The target is a DUF1902 domain-containing protein from Pseudomonadota.

Target sequence: MPTGKMIHVKAIWDDEANVWVAESDDIPGLITEASGWERLMEKLRVLIPELLEANGMLEEGTESEIPFHLLGERRETIHYRAA

Starting antibody Fv, each chain numbered sequentially: VH: EVQLLESGGGLVQPGGSLRLSCAASGFDLSKYEVSWVRQAPGKGLEWVSSISRVRERPYYADSVKGRFTISRDNSKNTLYLQMNSLRAEDTAVYYCARIKHEEESEGSYMDVWGQGTTVTVSS VL: QAVLTQPASLSASPGASASLTCTLRSGSISVRDAIYWYQQKPGSPPQYLLRYYSDSNKQQGSGVPSRFSGSKDASANAGILLISGLQSEDEADYYCMIEDIDRYVFGGGTKLTVL

Structure prediction before any mutation:
């Protein structure tokens, strides 16, 4: 993995499917979905290193931390009834 | 009236191919993640494959990866499983199942199951 | 990959209670995640019973009697399906399931006999 490069992951809530959809331009092949934010984080903690390894982006023999930014976007509509 | 109905099972020789279909009625299949789950005779349930709603990303159990292909045709409201290079251990009843996603539990589960179709791989 | 272990069989008398365990052996997911339970009667597909995440976050499947309930034993890393007031129609195979990262994992199933 390039030294000093932050991995950016963007997640958008899909209200029709009731899932977060996460993608990253920094990791080829990363797209995943999860029903909740914590579940999405758990998936990303596994998928990111797997895809970096599969893409040859991890340094051989090195144990290191992989920092990433996760930015979520969710639009909501509040329904209320005025009395 | 929500239903799933599998078809296309049969007897096939090792190394052969077979395509299973799962017709959905009473709901729009394109709005759900859907799965294949199999059960060998006298054995438990084994998840085989799923296809996500978003971008139709396929997922496979290690035991079938590279041999099976999940797909769907939204115009026919139908899920498919193309099975190639079949082995005796692929002998099972194959169920299709609809996945429900739940935000509050942050989980997913099979809320609707078909009746299953039987695949027998034997010489 | 996660492995869910269930005892192969269990017997209990009508009117008694049965406690079916589902132990998580390995994987990237802890027992703190939602545990899903399915019932399968001979010759039929599985049917969703219930899920348990916590006492404040649980769900009974449609039409499932309240005598079916879920819990967890964190010290044993296990989910538990409790069936109280056993009736003869409860004789079935029971499967636990979790969602692991990019897949679903079923336990091996428990055959419940009501004698």
């Amino acid at each position: 993995m390039p030294t000093g490069k932050m991995i950016h992951v963007k997640a958008i809530w899909d209200d029709e499917a009731n899932v977060w959809v996460a993608e990253s331009d920094d990791i080829p092949g990363l797209i995943t979905e999860a029903s909740g934010w914590e579940r999405l984080m758990e998936k990303l903690r596994v998928l990111i290193p797997e895809l970096l390894e599969a893409n040859g982006m991890l340094e051989e023999g090195t144990e290191s931390e992989i920092p990433f930014h996760l930015l979520g976007e969710r639009r909501e509509t509040i329904h209320y009834r005025a009395a | 009236e929500v239903q799933l109905l599998e078809s296309g099972g049969g007897l096939v020789q090792p190394g052969g191919s077979l395509r299973l279909s799962c017709a959905a009625s009473g709901f729009d299949l394109s709005k759900y993640e859907v799965s294949w789950v199999r059960q060998a005779p006298g054995k438990g349930l084994e998840w085989v494959s799923s296809i996500s709603r978003v971008r139709e990303r396929p997922y496979y159990a290690d035991s079938v990866k590279g041999r099976f292909t999940i797909s769907r045709d939204n115009s026919k409201n139908t899920l498919y499983l193309q099975m190639n290079s079949l082995r005796a251990e692929d002998t099972a009843v194959y169920y299709c199942a609809r996945i429900k996603h739940e935000e509050e539990s942050e989980g997913s589960y099979m809320d609707v199951w078909g009746q299953g179709t039987t695949v027998t791989v034997s010489s | 990959q996660a492995v869910l272990t269930q005892p192969a069989s269990l017997s209990a008398s009508p009117g008694a209670s049965a406690s079916l365990t589902c132990t998580l052996r390995s994987g990237s997911i802890s027992v703190r995640d939602a545990i899903y339970w399915y019932q399968q009667k001979p010759g039929s597909p599985p049917q969703y019973l219930l899920r348990y995440y916590s006492d404040s976050n649980k769900q009974q499947g449609s039409g499932v009697p309240s005598r079916f309930s879920g819990s967890k034993d964190a010290s044993a890393n296990a989910g538990i399906l409790l069936i109280s007031g056993l009736q003869s129609e409860d004789e079935a195979d029971y499967y636990c399931m979790i969602e692991d990262i990019d897949r679903y994992v079923f336990g091996g199933g428990t055959k419940l006999t009501v004698l």

All structures and binding outcomes here are computed predictions, not laboratory measurements.

## Candidate 1

The changes are heavy R53K and light I101V. Heavy R53, in CDR-H2, forms salt bridges with target D14 and E16, while light I101, in CDR-L3, rests on the target's helical K43, V46 and L47.

The candidate is a poorer predicted binder than the start, with no reliable pose. These conservative swaps may sacrifice arginine's forked charge or isoleucine's reach.

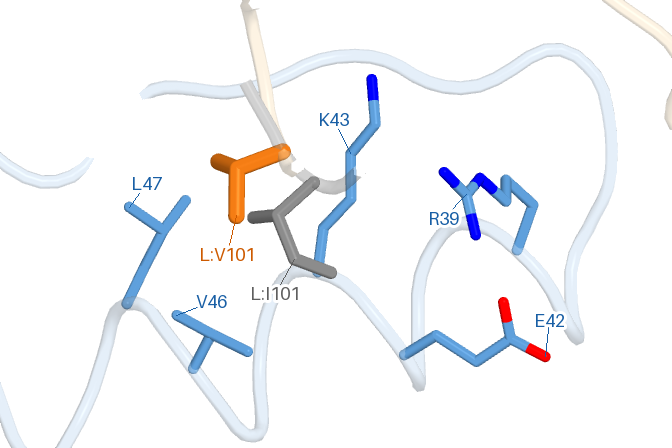
Light I101V near target K43, V46 and L47, with the old side chain gray, the new one orange and the target blue. Dashes in these pictures mark polar contacts in a single prediction; the text follows the consensus of the predictions, so the two can differ.

## Candidate 2

Heavy R55K alters a CDR-H2 arginine that pairs with target E23 and touches I31. Heavy E103Y replaces a CDR-H3 glutamate that meets target W13 and pairs with R74.

This pair comes out behind in the prediction and cannot be placed with confidence. Disturbing either salt bridge could be responsible.

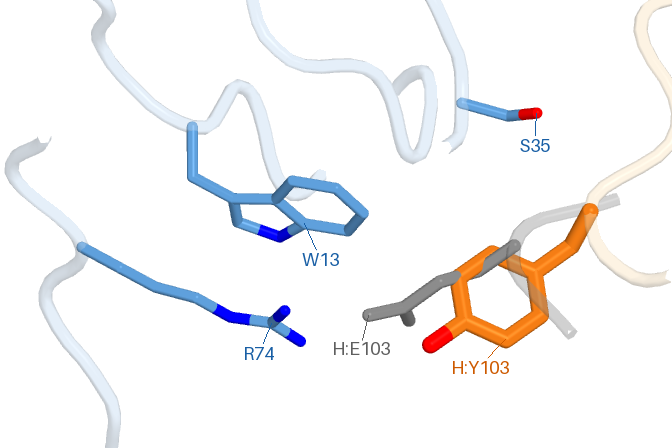
Heavy E103Y beside target W13, S35 and R74.

## Candidate 3

Heavy E106K reverses the charge of a CDR-H3 residue hydrogen-bonded to the backbone of target E38 and R39. Light S28Y enlarges a CDR-L1 residue with no consistent target contact.

The result is far inferior by the score, and its pose is uncertain. Lysine cannot accept hydrogen bonds from backbone amides and may be repelled by target R39.

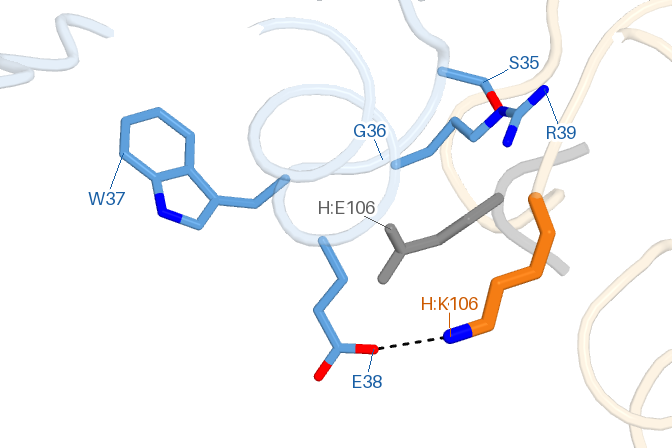
Heavy E106K beside target residues S35 through R39.

## Candidate 4

Heavy E103Y returns, now with heavy G107R in the same loop. The glutamate contacts target W13 and R74, and the glycine's backbone bonds to target S35.

This is a better predicted binder and becomes the working design. Heavy Y103 lies against target N18 and S35 and bonds to the A17 backbone. Heavy R107 pairs with target E42, though it also lies against the like-charged R39. Light D102 gains bonds to target T32 and K43, while heavy E106 loosens its hold. Since the same tyrosine appears in candidate 2, the benefit probably depends on its companion change.

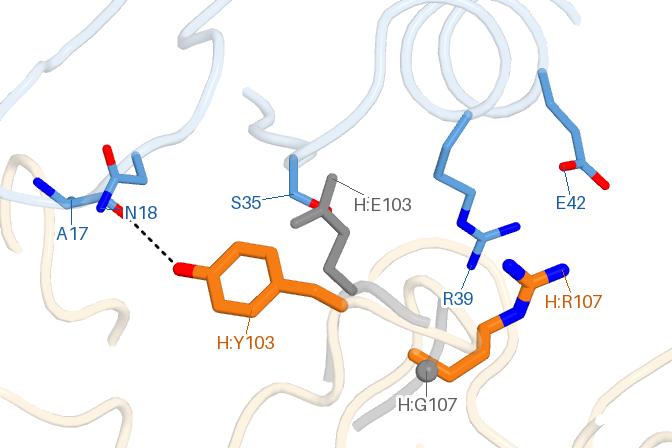
Heavy E103Y and G107R near target N18, S35, R39 and E42, with the old binder laid onto the new pose.

## Candidate 5

Heavy V54Y enlarges a CDR-H2 valine touching target strand residues V21 and E33. Heavy E106D shortens a glutamate that now only grazes target S35, G36 and R39.

The candidate comes out far ahead in the prediction, and both changes enter the working design. Heavy Y54 spreads across target V19, V21, I31 and E33 and hydrogen-bonds to D14. Heavy D106 bonds to the backbone of target S35 and G36. Salt bridges also appear from heavy K31 to target E16 and from heavy R53 to target E33. Tyrosine plausibly suits a hydrophobic patch with an acidic rim, and the shorter acid seems to fit the target loop, but their contributions cannot be separated.

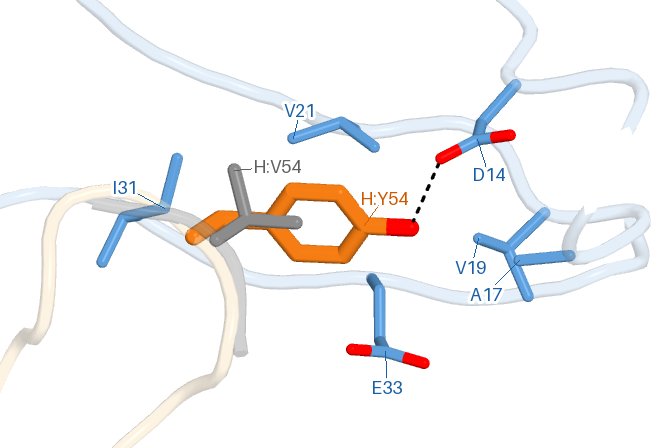
Heavy V54Y among target D14, V19, V21, I31 and E33, with the old binder laid onto the new pose.

## Candidate 6

Heavy Y54V removes the ring from that patch, and light I101V trims the side chain lying on target K43, V46 and L47.

By the score, this is inferior to the working design. Light V101 keeps the same helix partners, whereas heavy V54 reaches only target V21 and I31. Reduced coverage of the strands is the likelier cause.

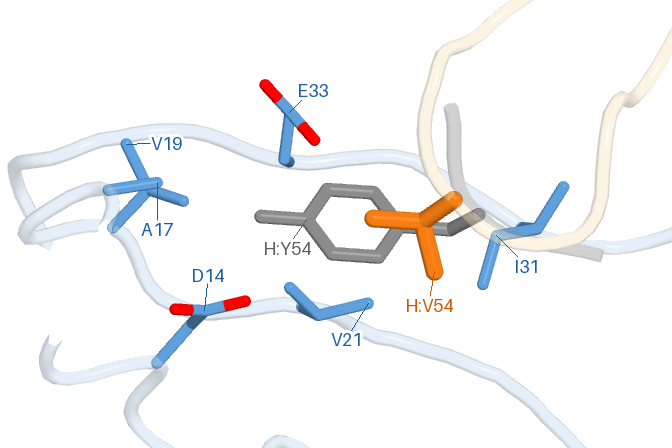
Heavy Y54V among target D14, V19, V21 and I31.

## Candidate 7

Heavy Y54N puts a small amide in place of the ring covering the target strands. Light R103P replaces a CDR-L3 arginine paired with target E50.

A far poorer predicted binder results. Heavy N54 touches target V21 and bonds to E33, while light P103 makes no lasting contact. Lost packing and a lost salt bridge probably add up, and proline may also distort the loop.

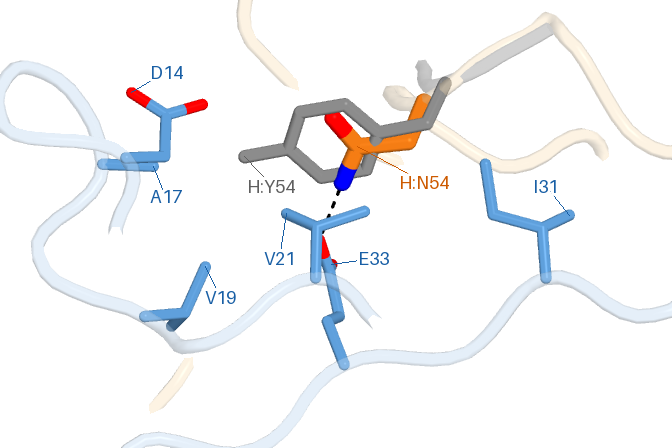
Heavy Y54N near target D14, V21 and E33.

## Candidate 8

Both changes, heavy H101L and Y103H, fall in CDR-H3. The original histidine touches target V19 and bonds to S35, and the tyrosine leans on target N18 and S35.

The prediction is about level, so the working design stays. Heavy L101 contacts target V19 and E33, while heavy H103 retains the tyrosine's partners and bonds to the target backbone at A17 and N18. Heavy D106 picks up a bond to target S35, perhaps offsetting the one lost.

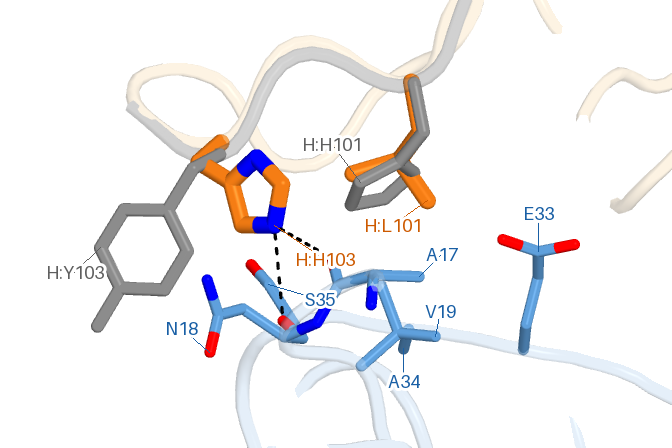
Heavy H101L and Y103H beside target A17, N18, V19, E33 and S35.

## Candidate 9

Heavy R57H alters a CDR-H2 arginine that lies along target G29 and I31 and bonds to the G29 backbone. Light I101Y replaces the isoleucine on target K43, V46 and L47.

The pair comes out behind in the prediction. Heavy H57 preserves the arginine's contacts, but light Y101 leaves target L47 for R39 and E42, hydrogen-bonding to the latter. Heavy Y54 also loses touch with target E33. The new polar contact may be a poor trade for snug aliphatic packing.

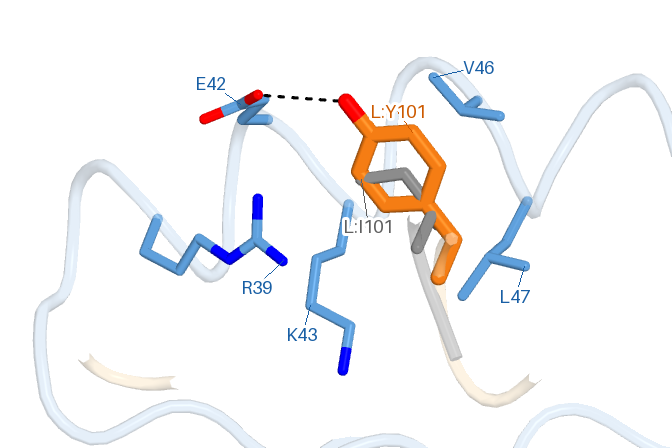
Light I101Y along target R39, E42, K43, V46 and L47.

## Candidate 10

Heavy R55N removes the charge paired with target E23. Heavy D106L removes the carboxylate bonded to the backbone of target S35 and G36.

This candidate is far inferior by the score and yields no dependable pose. Asparagine cannot form the salt bridge, nor leucine's side chain the hydrogen bonds, so either loss could matter.

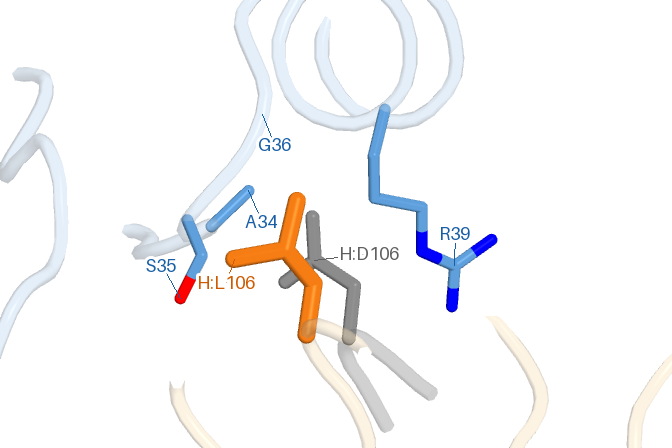
Heavy D106L near target A34, S35, G36 and R39, with the variant laid onto the earlier design's pose.

## Candidate 11

Heavy R57Y replaces the arginine on target G29 and I31, and heavy D106E lengthens the acid holding target S35 and G36.

The prediction puts it far behind. Heavy Y57 shifts to target I31, T32 and E33, and heavy E106 merely brushes its loop. Heavy R53 loses target E33, and heavy Y54 loses its bond to target D14. The extra methylene may spoil the loop fit despite the unchanged charge, though the new tyrosine could also unsettle its neighbours.

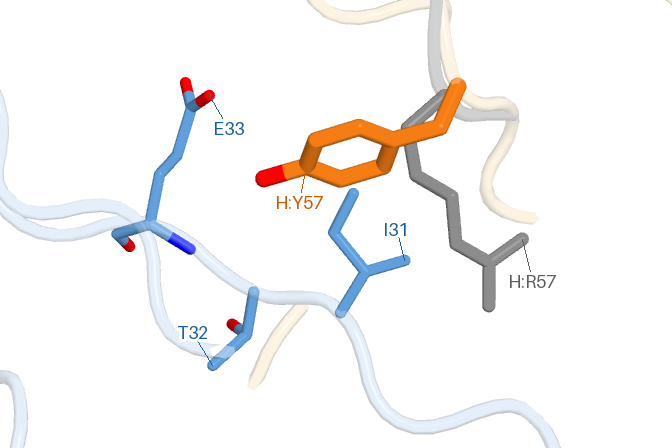
Heavy R57Y beside target I31, T32 and E33, with the old binder laid onto the new pose.

## Candidate 12

Heavy Y54L exchanges the ring bonded to target D14 for an aliphatic group. Heavy R107F replaces the arginine lying against target R39.

The outcome is a much poorer predicted binder, without a trustworthy pose to explain it. Any relief of charge repulsion is apparently outweighed.

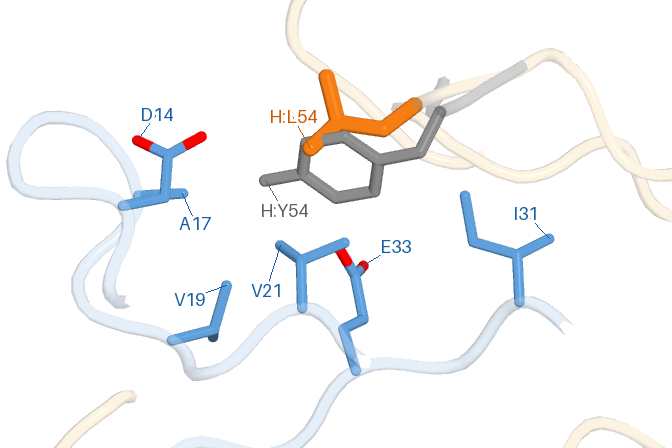
Heavy Y54L among target D14, V19, V21 and I31.

## Candidate 13

Heavy R53V removes the arginine paired with target E33, and light I101Q makes the contact with target K43, V46 and L47 polar.

It falls far behind in the prediction, and its placement is unclear. A missing salt bridge and an amide on a hydrophobic surface are both plausible costs.

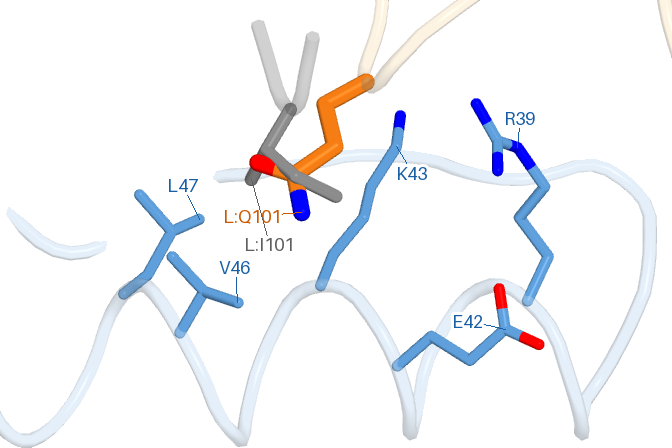
Light I101Q near target K43, V46 and L47.

## Candidate 14

Heavy R57S shortens the side chain reaching target G29 and I31. Heavy D106Q puts a longer, neutral amide where aspartate holds target S35 and G36.

By the score, the candidate is greatly inferior. Heavy S57 scarcely reaches target I31, and heavy Q106 keeps the backbone bond to target G36 but not S35. Heavy R53 again parts from target E33. Weakening the hold on both target loops probably loosens the wider interface.

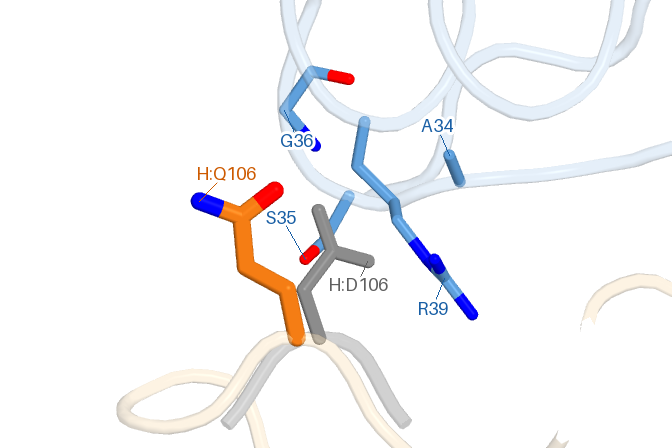
Heavy D106Q beside target A34, S35, G36 and R39.

## Candidate 15

Heavy Y54E places an acid where tyrosine covers the strands and bonds to target D14. Light D102E lengthens a CDR-L3 acid engaging target T32 and K43.

The candidate roughly ties in the prediction, and neither change is kept. Heavy E54 touches target V21 and I31 but sits near the like-charged D14, which now pairs with heavy R53. Light E102 keeps its bonds and adds packing against target K43 and L47. These gains may compensate for the missing ring.

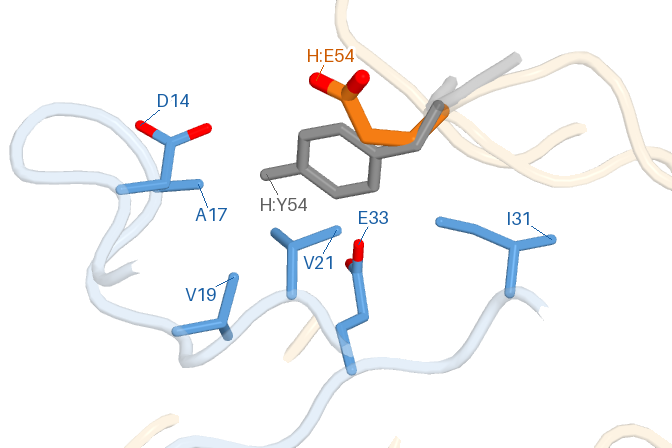
Heavy Y54E near target D14, V21 and I31.

## What the target favors

The best design is candidate 5, a far better predicted binder than the start, carrying heavy V54Y, E103Y, E106D and G107R.

Final sequence: VH: EVQLLESGGGLVQPGGSLRLSCAASGFDLSKYEVSWVRQAPGKGLEWVSSISRYRERPYYADSVKGRFTISRDNSKNTLYLQMNSLRAEDTAVYYCARIKHEYESDRSYMDVWGQGTTVTVSS VL: QAVLTQPASLSASPGASASLTCTLRSGSISVRDAIYWYQQKPGSPPQYLLRYYSDSNKQQGSGVPSRFSGSKDASANAGILLISGLQSEDEADYYCMIEDIDRYVFGGGTKLTVL

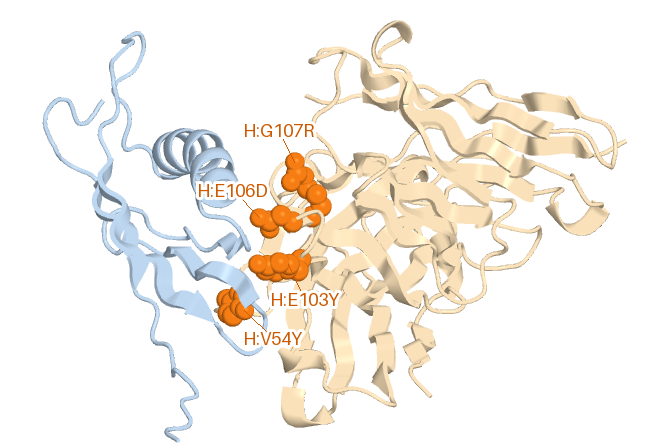
The final complex, with the target pale blue, the binder pale orange and side chains differing from the start as orange spheres.

On the target's strands and adjoining loops, the predictions favor positive residues around a broad hydrophobic contact. Heavy K31, R53 and R55 meet target E16, E33 and E23, heavy R57 reaches target G29, and heavy Y54 covers target V19, V21 and I31. That tyrosine is not indispensable, since glutamate holds level when accompanied by light D102E.

At the target's S35 and G36, they favor a short acid at heavy 106, while heavy 101 and 103 tolerate leucine and histidine together. Along the target helix, they favor isoleucine at light 101, acids at light 99 and 102 facing target R39 and K43, and arginine at light 103 facing target E50.

Because the changes come in pairs, each preference remains an inference. On that footing, the predictions argue against replacing the CDR-H2 arginines, lengthening or neutralizing heavy D106, and making light 101 smaller, aromatic or polar.